Engineer: The target is the ribonuclease P protein component from Listeria monocytogenes serovar 1/2a.

Target sequence: MKKKYRIKKNDDFQKVFRRGKSFANRQFVVYTLKQEGSNHFRIGLSVSKKIGNAVCRNRIKRYIRQSFHELESQINPENEYIIIARKPAANMDFHEVKKSLIHVLKVGRVLKQKPNNSK

Starting nanobody, numbered sequentially: QVQLVETGGGLVQPGGSLRLSCTASGFTFDDSEMNWVRQAPGKGLEWLSLINDDGSITSYADSVKGRFTISRDNAKNTLYLQMNSLQPDDTAVYFCARRDYRLPGYPLEGLAHWGQGTQVTVSS

The two are predicted to dock like this:
């Protein structure tokens, strides 16, 4: 995932926590904040040491990043996201991570509506 | 039974410091985001700070940033708020609260379990 899609500054993380909307499912907690005028979303990741060792944590981070890459067309480019992994995510494969992220992003109503008016 | 009990409030002079404690029971404390909220006399609720489950993430309202520090000790099921450089406008009842993620929302909207509060009075 390109560096432009990553939240880099601590102040930007703090702004999302302070002003953003939070929601969760069993595997992930998500904070989101609209950043007016942005042309692309950004993500910040938090995978606690409670999830597992460094190999496990890096694998889960990789799955989250790849999931957002694959969902790019459905993600509002003005939104910033912080994704916090919970214990039940520790043993998930990529497809399970992606399915759970789609679910939690729907809980938060932050996925774009697809055009469906051709029917 | 979910219980949250705040202690450590009291009377303090302007410029002084206090440390509030919130002891938790009846839920998995080390898996919960915890928050501090206050209510000044005759005013509504003001969200102050959050801390995530392991303490790696903290956040503060602009009104207290740089003066207040949230922390937790998961071995003791206890949440803390260190308050420095206190001023008369900090006079309020201070509550700890647990976030309920079944209630998606902005900082105050998702807080489902609250303590009884502890009074902090800053007076010369």
């Amino acid at each position: 995932m390109k560096k432009k899609y990553r939240i880099k500054k601590n102040d930007d993380f703090q702004k999302v926590f302070r002003r953003g909307k939070s929601f969760a499912n069993r595997q992930f907690v998500v904070y989101t904040l609209k950043q007016e005028g942005s042309n692309h979303f950004r993500i910040g990741l938090s995978v606690s040491k409670k999830i597992g060792n460094a190999v496990c944590r890096n694998r889960i981070k990789r799955y989250i990043r790849q999931s957002f890459h694959e969902l790019e067309s459905q993600i509002n480019p003005e939104n910033e996201y912080i994704i916090i992994a919970r214990k039940p995510a520790a043993n998930m494969d990529f497809h399970e991570v992606k399915k759970s992220l789609i679910h939690v992003l729907k809980v938060g109503r932050v996925l774009k509506q697809k055009p469906n008016n051709s029917k | 039974q979910v219980q949250l009990v705040e202690t450590g409030g009291g009377l303090v002079q302007p410029g002084g410091s206090l440390r509030l404690s919130c002891t938790a029971s009846g839920f998995t404390f080390d898996d919960s985001e915890m928050n501090w909220v206050r209510q000044a006399p005759g005013k509504g609720l003001e969200w102050l700070s959050l801390i995530n489950d392991d303490g790696s993430i903290t956040s503060y309202a602009d009104s207290v940033k740089g003066r207040f520090t949230i922390s937790r000790d998961n071995a003791k099921n206890t949440l803390y708020l260190q308050m420095n450089s206190l001023q008369p406008d900090d006079t309020a009842v201070y509550f700890c609260a647990r976030r309920d993620y079944r209630l998606p929302g902005y900082p105050l909207e998702g807080l489902a379990h609250w303590g009884q509060g502890t009074q902090v009075t800053v007076s010369s």

All structures and effects on binding described here come from computational prediction, not laboratory measurement.

What does P104I in the binder's CDR3 do?

Analyst: Predicted binding is about the same, so the starting design stays. Proline touches target F23, while isoleucine also reaches target K21 and V107. That wider contact brings no clear benefit on its own.

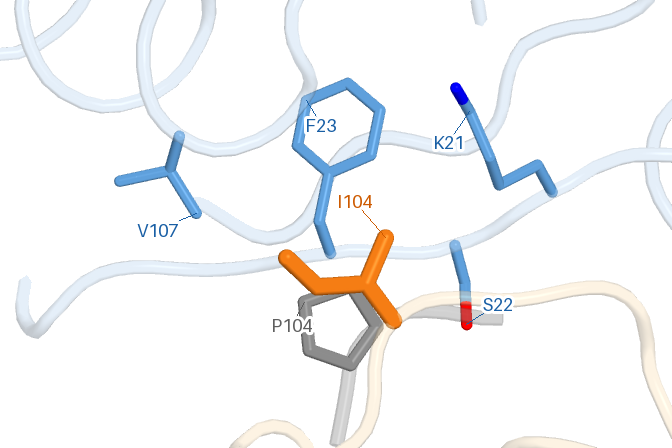
P104I beside target K21, F23 and V107, with the old side chain gray, the new one orange and target residues blue. In every panel, a dashed line is a polar contact in that particular model; the discussion ignores those that don't recur across predictions.

Engineer: What about D31H in CDR1 with Y101S and G105V in CDR3?

Analyst: Together they are predicted to diminish binding greatly. Originally, binder D31 forms a salt bridge with target R86, Y101 rests against target A24 and V29, and G105 makes a backbone-to-backbone hydrogen bond with target S22. The variant has no reliable placement on the target, and the loss can't be assigned to any one change.

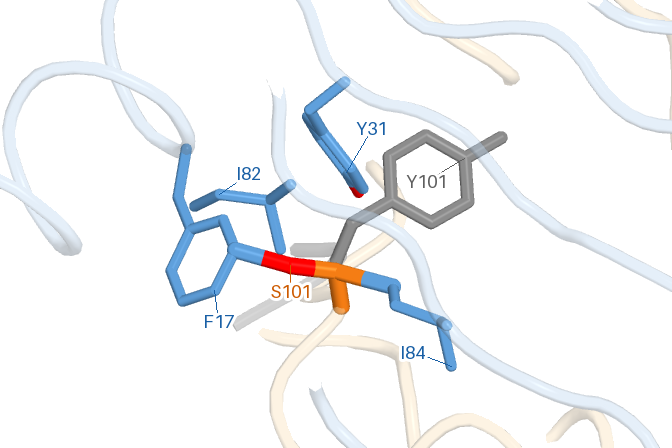
Y101S, with the old binder overlaid on the new pose and target F17, Y31, I82 and I84 drawn.

Engineer: And T58S in CDR2?

Analyst: It is predicted to be probably harmful, so threonine stays. Both residues hydrogen-bond to target Q14 through their backbone, and the variant even adds salt bridges elsewhere. The contacts don't explain the likely loss.

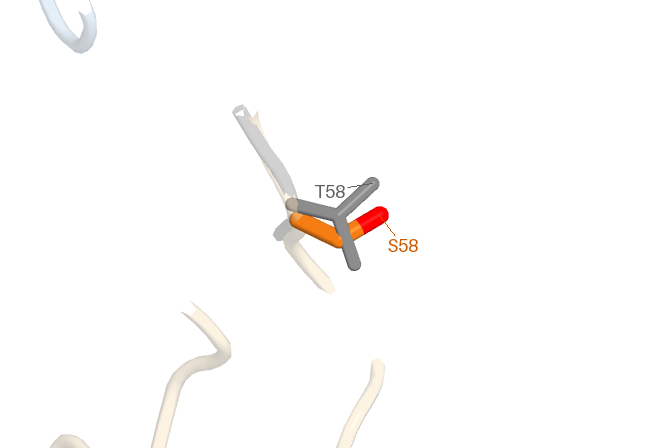
T58S, with no target residue near enough to be drawn.

Engineer: How do Y101F, P104I and Y106G fare together in CDR3?

Analyst: They are predicted to boost binding greatly, making this the best design so far. Binder F101 keeps the contacts with target A24 and V29 and adds S22 and F23. Binder I104 meets target V107 as well as F23. Binder Y106 lies against target G20 and K21, which glycine only grazes. Removing that bulky ring may let the loop settle better, but this variant alone can't apportion the credit.

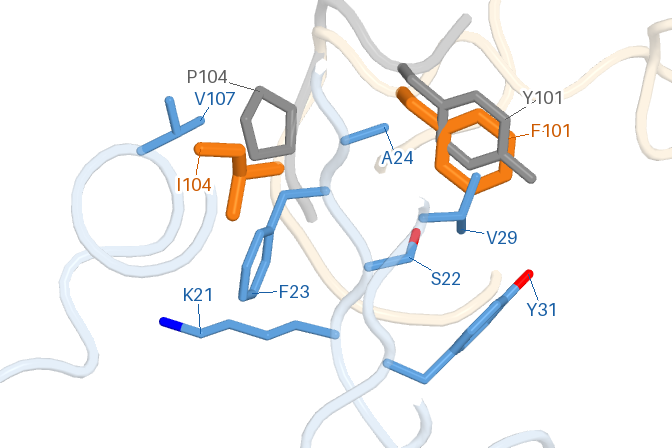
Y101F and P104I among target S22, F23, A24, V29 and V107.

Engineer: With those three carried forward, what does G105W do?

Analyst: It is predicted to destabilize the complex severely. Binder G105 pairs its backbone with that of target S22, on a strand, and with tryptophan no dependable binding arrangement emerges. Such a close approach may leave little room for a side chain, or need backbone angles that suit glycine.

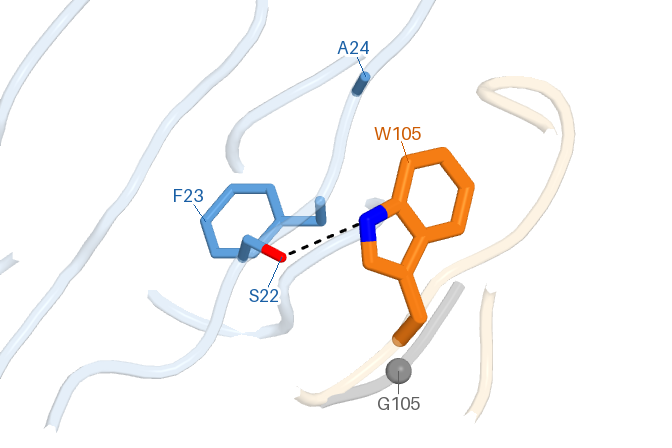
G105W near target S22, F23 and A24, with the old binder superimposed on the new pose.

Engineer: What happens with S59N in CDR2 plus G105E and P107Y in CDR3?

Analyst: Predicted binding is far weaker. Beforehand, binder S59 hydrogen-bonds to target Q14 and touches F17, binder G105 bonds to target S22, and binder P107 leans on target R19. Afterwards, the binder's position is uncertain. Losing the glycine could be enough, given G105W, but the other changes may contribute.

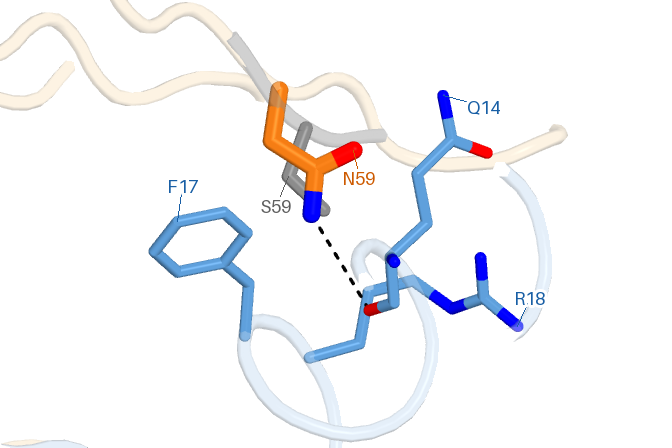
S59N with target Q14, F17 and R18.

Engineer: What about I57W in CDR2?

Analyst: It is expected to reduce affinity sharply. Isoleucine sits against the hydrophobic side chains of target F17 and I84, whereas the tryptophan variant can't be placed with confidence. Tryptophan is hydrophobic too, so its large, rigid ring is the likelier problem.

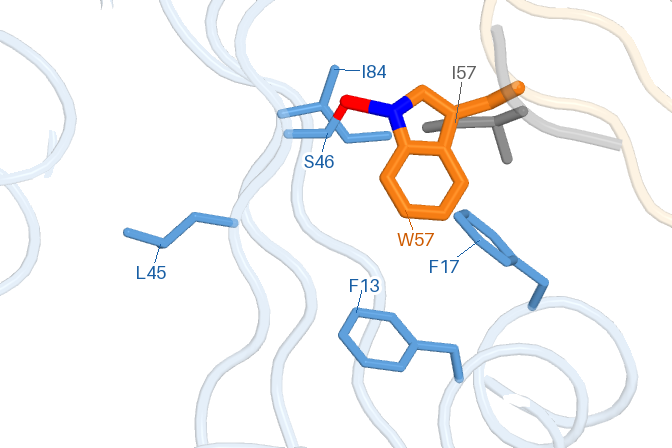
I57W with target F13, F17, L45, S46 and I84.

Engineer: Suppose F101Y restores the original tyrosine.

Analyst: That is predicted to be harmless, with no clear gain, so F101 stays. Either ring contacts target S22, F23, A24 and V29. This variant differs from the one carrying only P104I by just Y106G, which points to Y106G as the source of the earlier gain, at least when I104 is present.

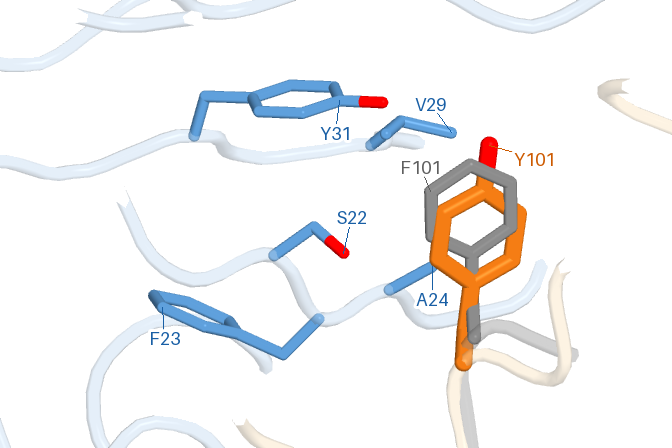
F101Y against target S22, F23, A24 and V29.

Engineer: How does I57V compare with the best design so far?

Analyst: Predicted binding is weaker. Valine still touches target F17 and I84 and shares isoleucine's branching next to the backbone, but it is one carbon smaller. It probably fills this hydrophobic patch less completely.

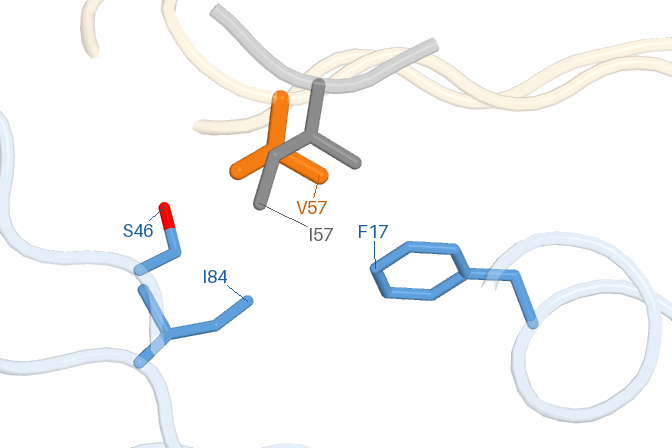
I57V beside target F17, S46 and I84.

Engineer: And I104H in CDR3?

Analyst: The change is predicted to be very harmful. Isoleucine contacts target F23 and V107, while histidine keeps only V107, and binder F101 loses its contact with target F23 too. A flat, more polar ring seems poorly suited to holding the loop against that phenylalanine.

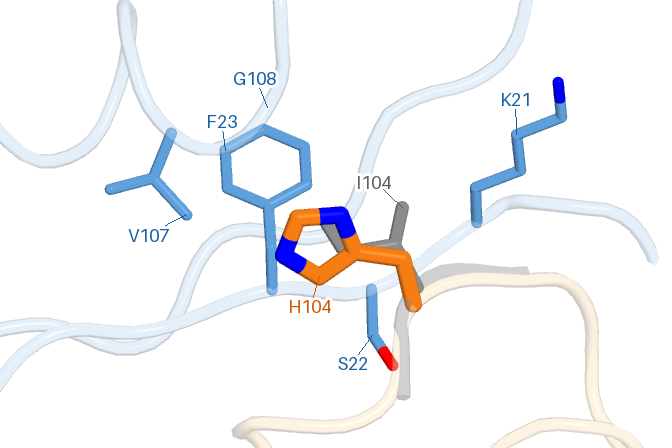
I104H with target K21, F23, V107 and G108.

Engineer: What comes of combining I57L, I104P and P107G?

Analyst: The combination is predicted to diminish binding steeply. It alters the binder residues that touch target F17 and I84, F23 and V107, and R19, respectively, and leaves no trustworthy pose. Leucine branches differently from isoleucine, and adding or removing proline changes a loop's flexibility, but these effects can't be separated here.

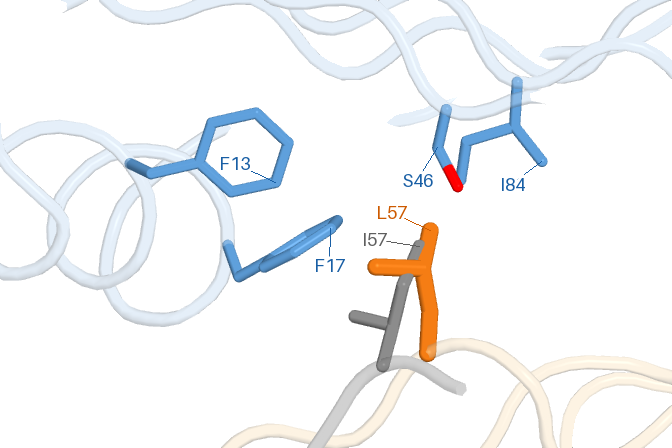
I57L near target F13, F17, S46 and I84.

Engineer: What does L103I in CDR3 do?

Analyst: It is expected to enhance affinity, and the variant becomes the best design so far. Leucine and isoleucine both only brush target S22, but the neighboring binder I104 now also reaches target K21. The benefit may be indirect, with isoleucine's branching adjusting the shape of the loop.

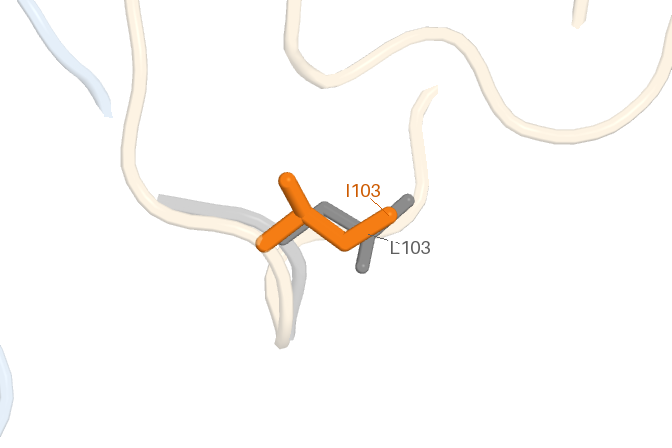
L103I, with no target residue close enough to show.

Engineer: Building on that, what about S56G and I57L in CDR2 with R99F in CDR3?

Analyst: They are predicted to destabilize the complex greatly. Before the changes, binder S56 skims target S46 and S48, binder R99 skims target S22 and Y31, and binder I57 nestles against target F17, S46 and I84. No convincing placement remains afterwards. I57L is a suspect, since both variants carrying it fare badly, though neither isolates it.

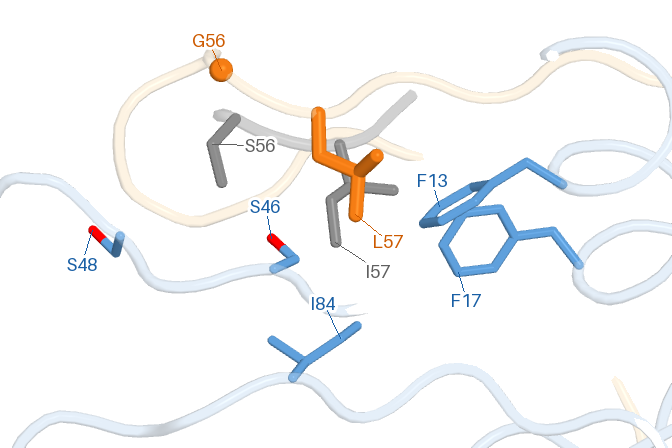
I57L and S56G with target F17, S46, S48 and I84.

Engineer: What does F101Y do now that I103 is present?

Analyst: Predicted binding is slightly stronger, so this is the new best design so far. The ring keeps its contacts with target S22, F23, A24 and V29, and binder D31 gains a salt bridge with target R86. Since the same change is neutral with L103, any preference for the hydroxyl looks small and dependent on context.

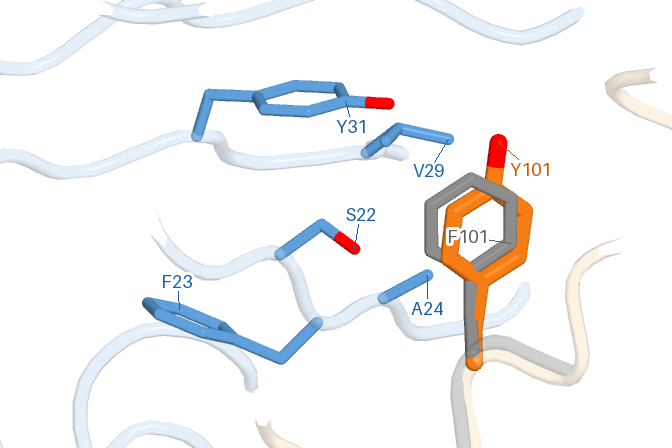
F101Y alongside target S22, F23, A24, V29 and Y31.

Engineer: How about E33V in CDR1?

Analyst: A large reduction in affinity is expected. Glutamate hydrogen-bonds to target Y31, whereas valine's short, nonpolar side chain hardly reaches it and can't make that bond. The salt bridge from binder D31 to target R86 also disappears. New hydrogen bonds from binder R99 to target S22 apparently don't compensate.

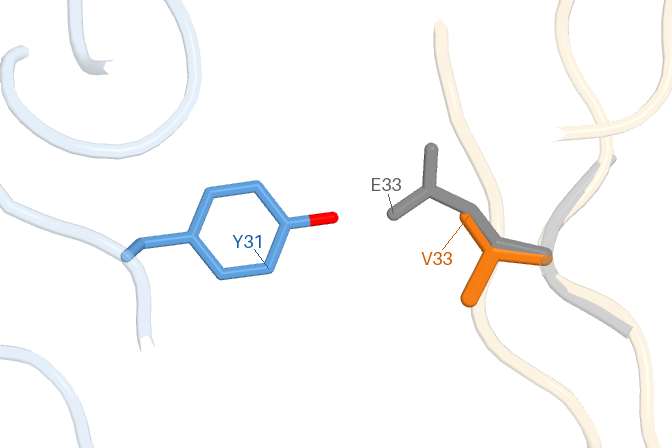
E33V next to target Y31.

Engineer: And I57M in CDR2?

Analyst: It is predicted to be strongly harmful. Methionine keeps target F17 and I84 and also reaches F13, S46 and I82. Contacts shift elsewhere, however: binder D31 trades target R86 for K50, and binder D54 loses its hydrogen bond to target S48. The longer, flexible chain may displace nearby loops or cost more to hold still. Touching more of the target need not mean fitting it better.

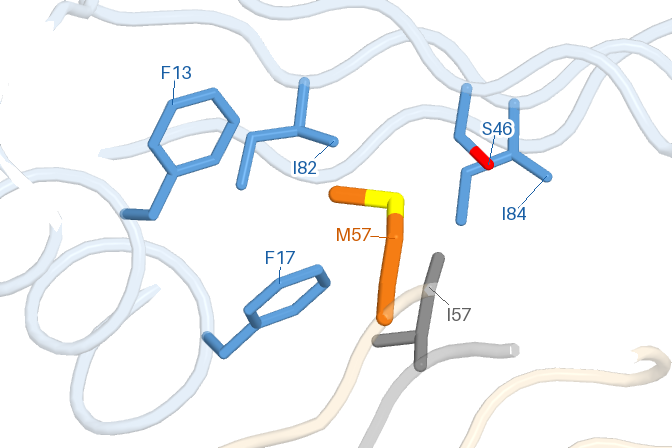
I57M among target F13, F17, S46, I82 and I84.

Engineer: What is the effect of Y101K in CDR3?

Analyst: Predicted binding is much weaker. Tyrosine spreads across target S22, F23, A24 and V29, and with lysine the binder has no well-defined position. A flexible, charged chain is probably a poor substitute for a ring on this largely nonpolar surface, where tyrosine and phenylalanine are both accepted.

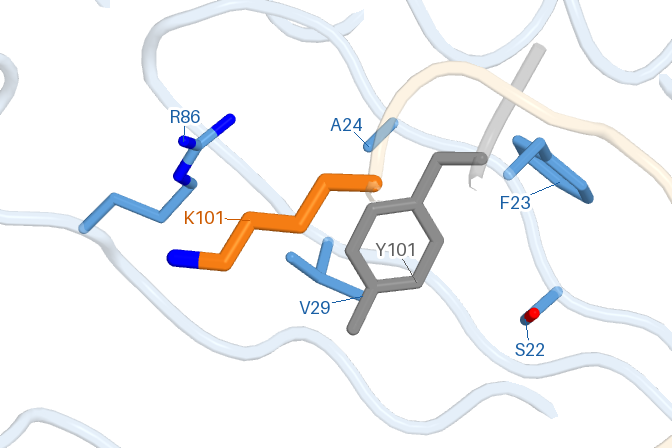
Y101K with target S22, F23, A24, V29 and R86.

Engineer: What about D53P in CDR2 together with Y101F and I104P?

Analyst: That set is predicted to diminish binding greatly. Binder D53 forms a salt bridge with target K50, while proline there makes no lasting contact. At binder position 104, proline keeps target F23 but gives up K21 and V107. Binder F101 retains the tyrosine's contacts, so the prolines are the likelier causes, in unknown shares.

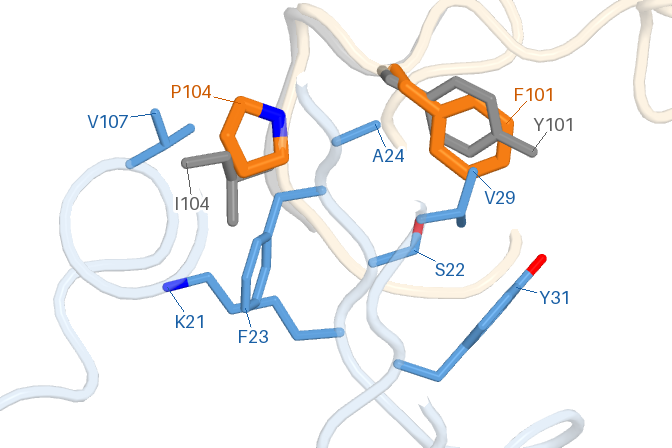
Y101F and I104P with target K21, F23, A24, V29 and V107.

Engineer: Which design is best overall?

Analyst: The one carrying L103I, P104I and Y106G, with position 101 back at its original tyrosine. Its predicted binding is far stronger than that of the starting design, and its interface is modelled with confidence.

Final sequence: QVQLVETGGGLVQPGGSLRLSCTASGFTFDDSEMNWVRQAPGKGLEWLSLINDDGSITSYADSVKGRFTISRDNAKNTLYLQMNSLQPDDTAVYFCARRDYRIIGGPLEGLAHWGQGTQVTVSS

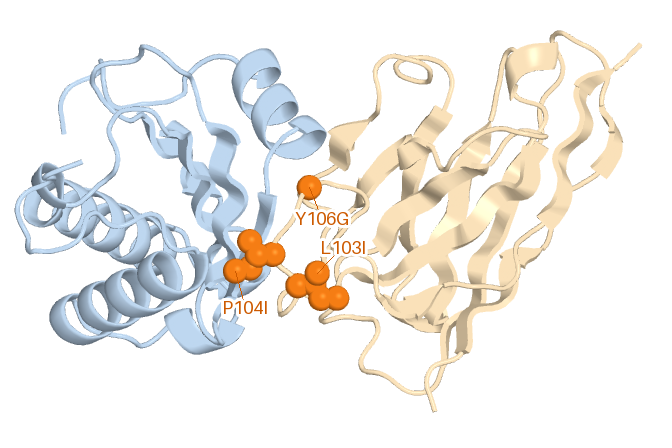
The whole final complex, with the target pale blue, the binder pale orange and side chains that differ from the start as orange spheres.

Engineer: What does this target want from a binder?

Analyst: The predictions favor a CDR3 that lies along the target strand from K21 to A24. That means tyrosine or phenylalanine at binder position 101, isoleucine at 104 against target F23 and V107, and glycine at 105 for the backbone bond to target S22. In that setting they also favor isoleucine at binder position 103 and glycine at 106, which hardly touch the target and may act through loop shape.

In CDR2, they favor isoleucine at 57 against target F17 and I84, over smaller, longer or bulkier hydrophobic side chains. In CDR1, they favor keeping the hydrogen bond from E33 to target Y31. Binder D31 and D53 pair with target R86 and K50, and binder S59 bonds to target Q14, though none is changed alone, so their individual worth is uncertain.

The predictions argue against a side chain at binder position 105, lysine at 101, histidine at 104, valine at 33 and a change of shape at 57.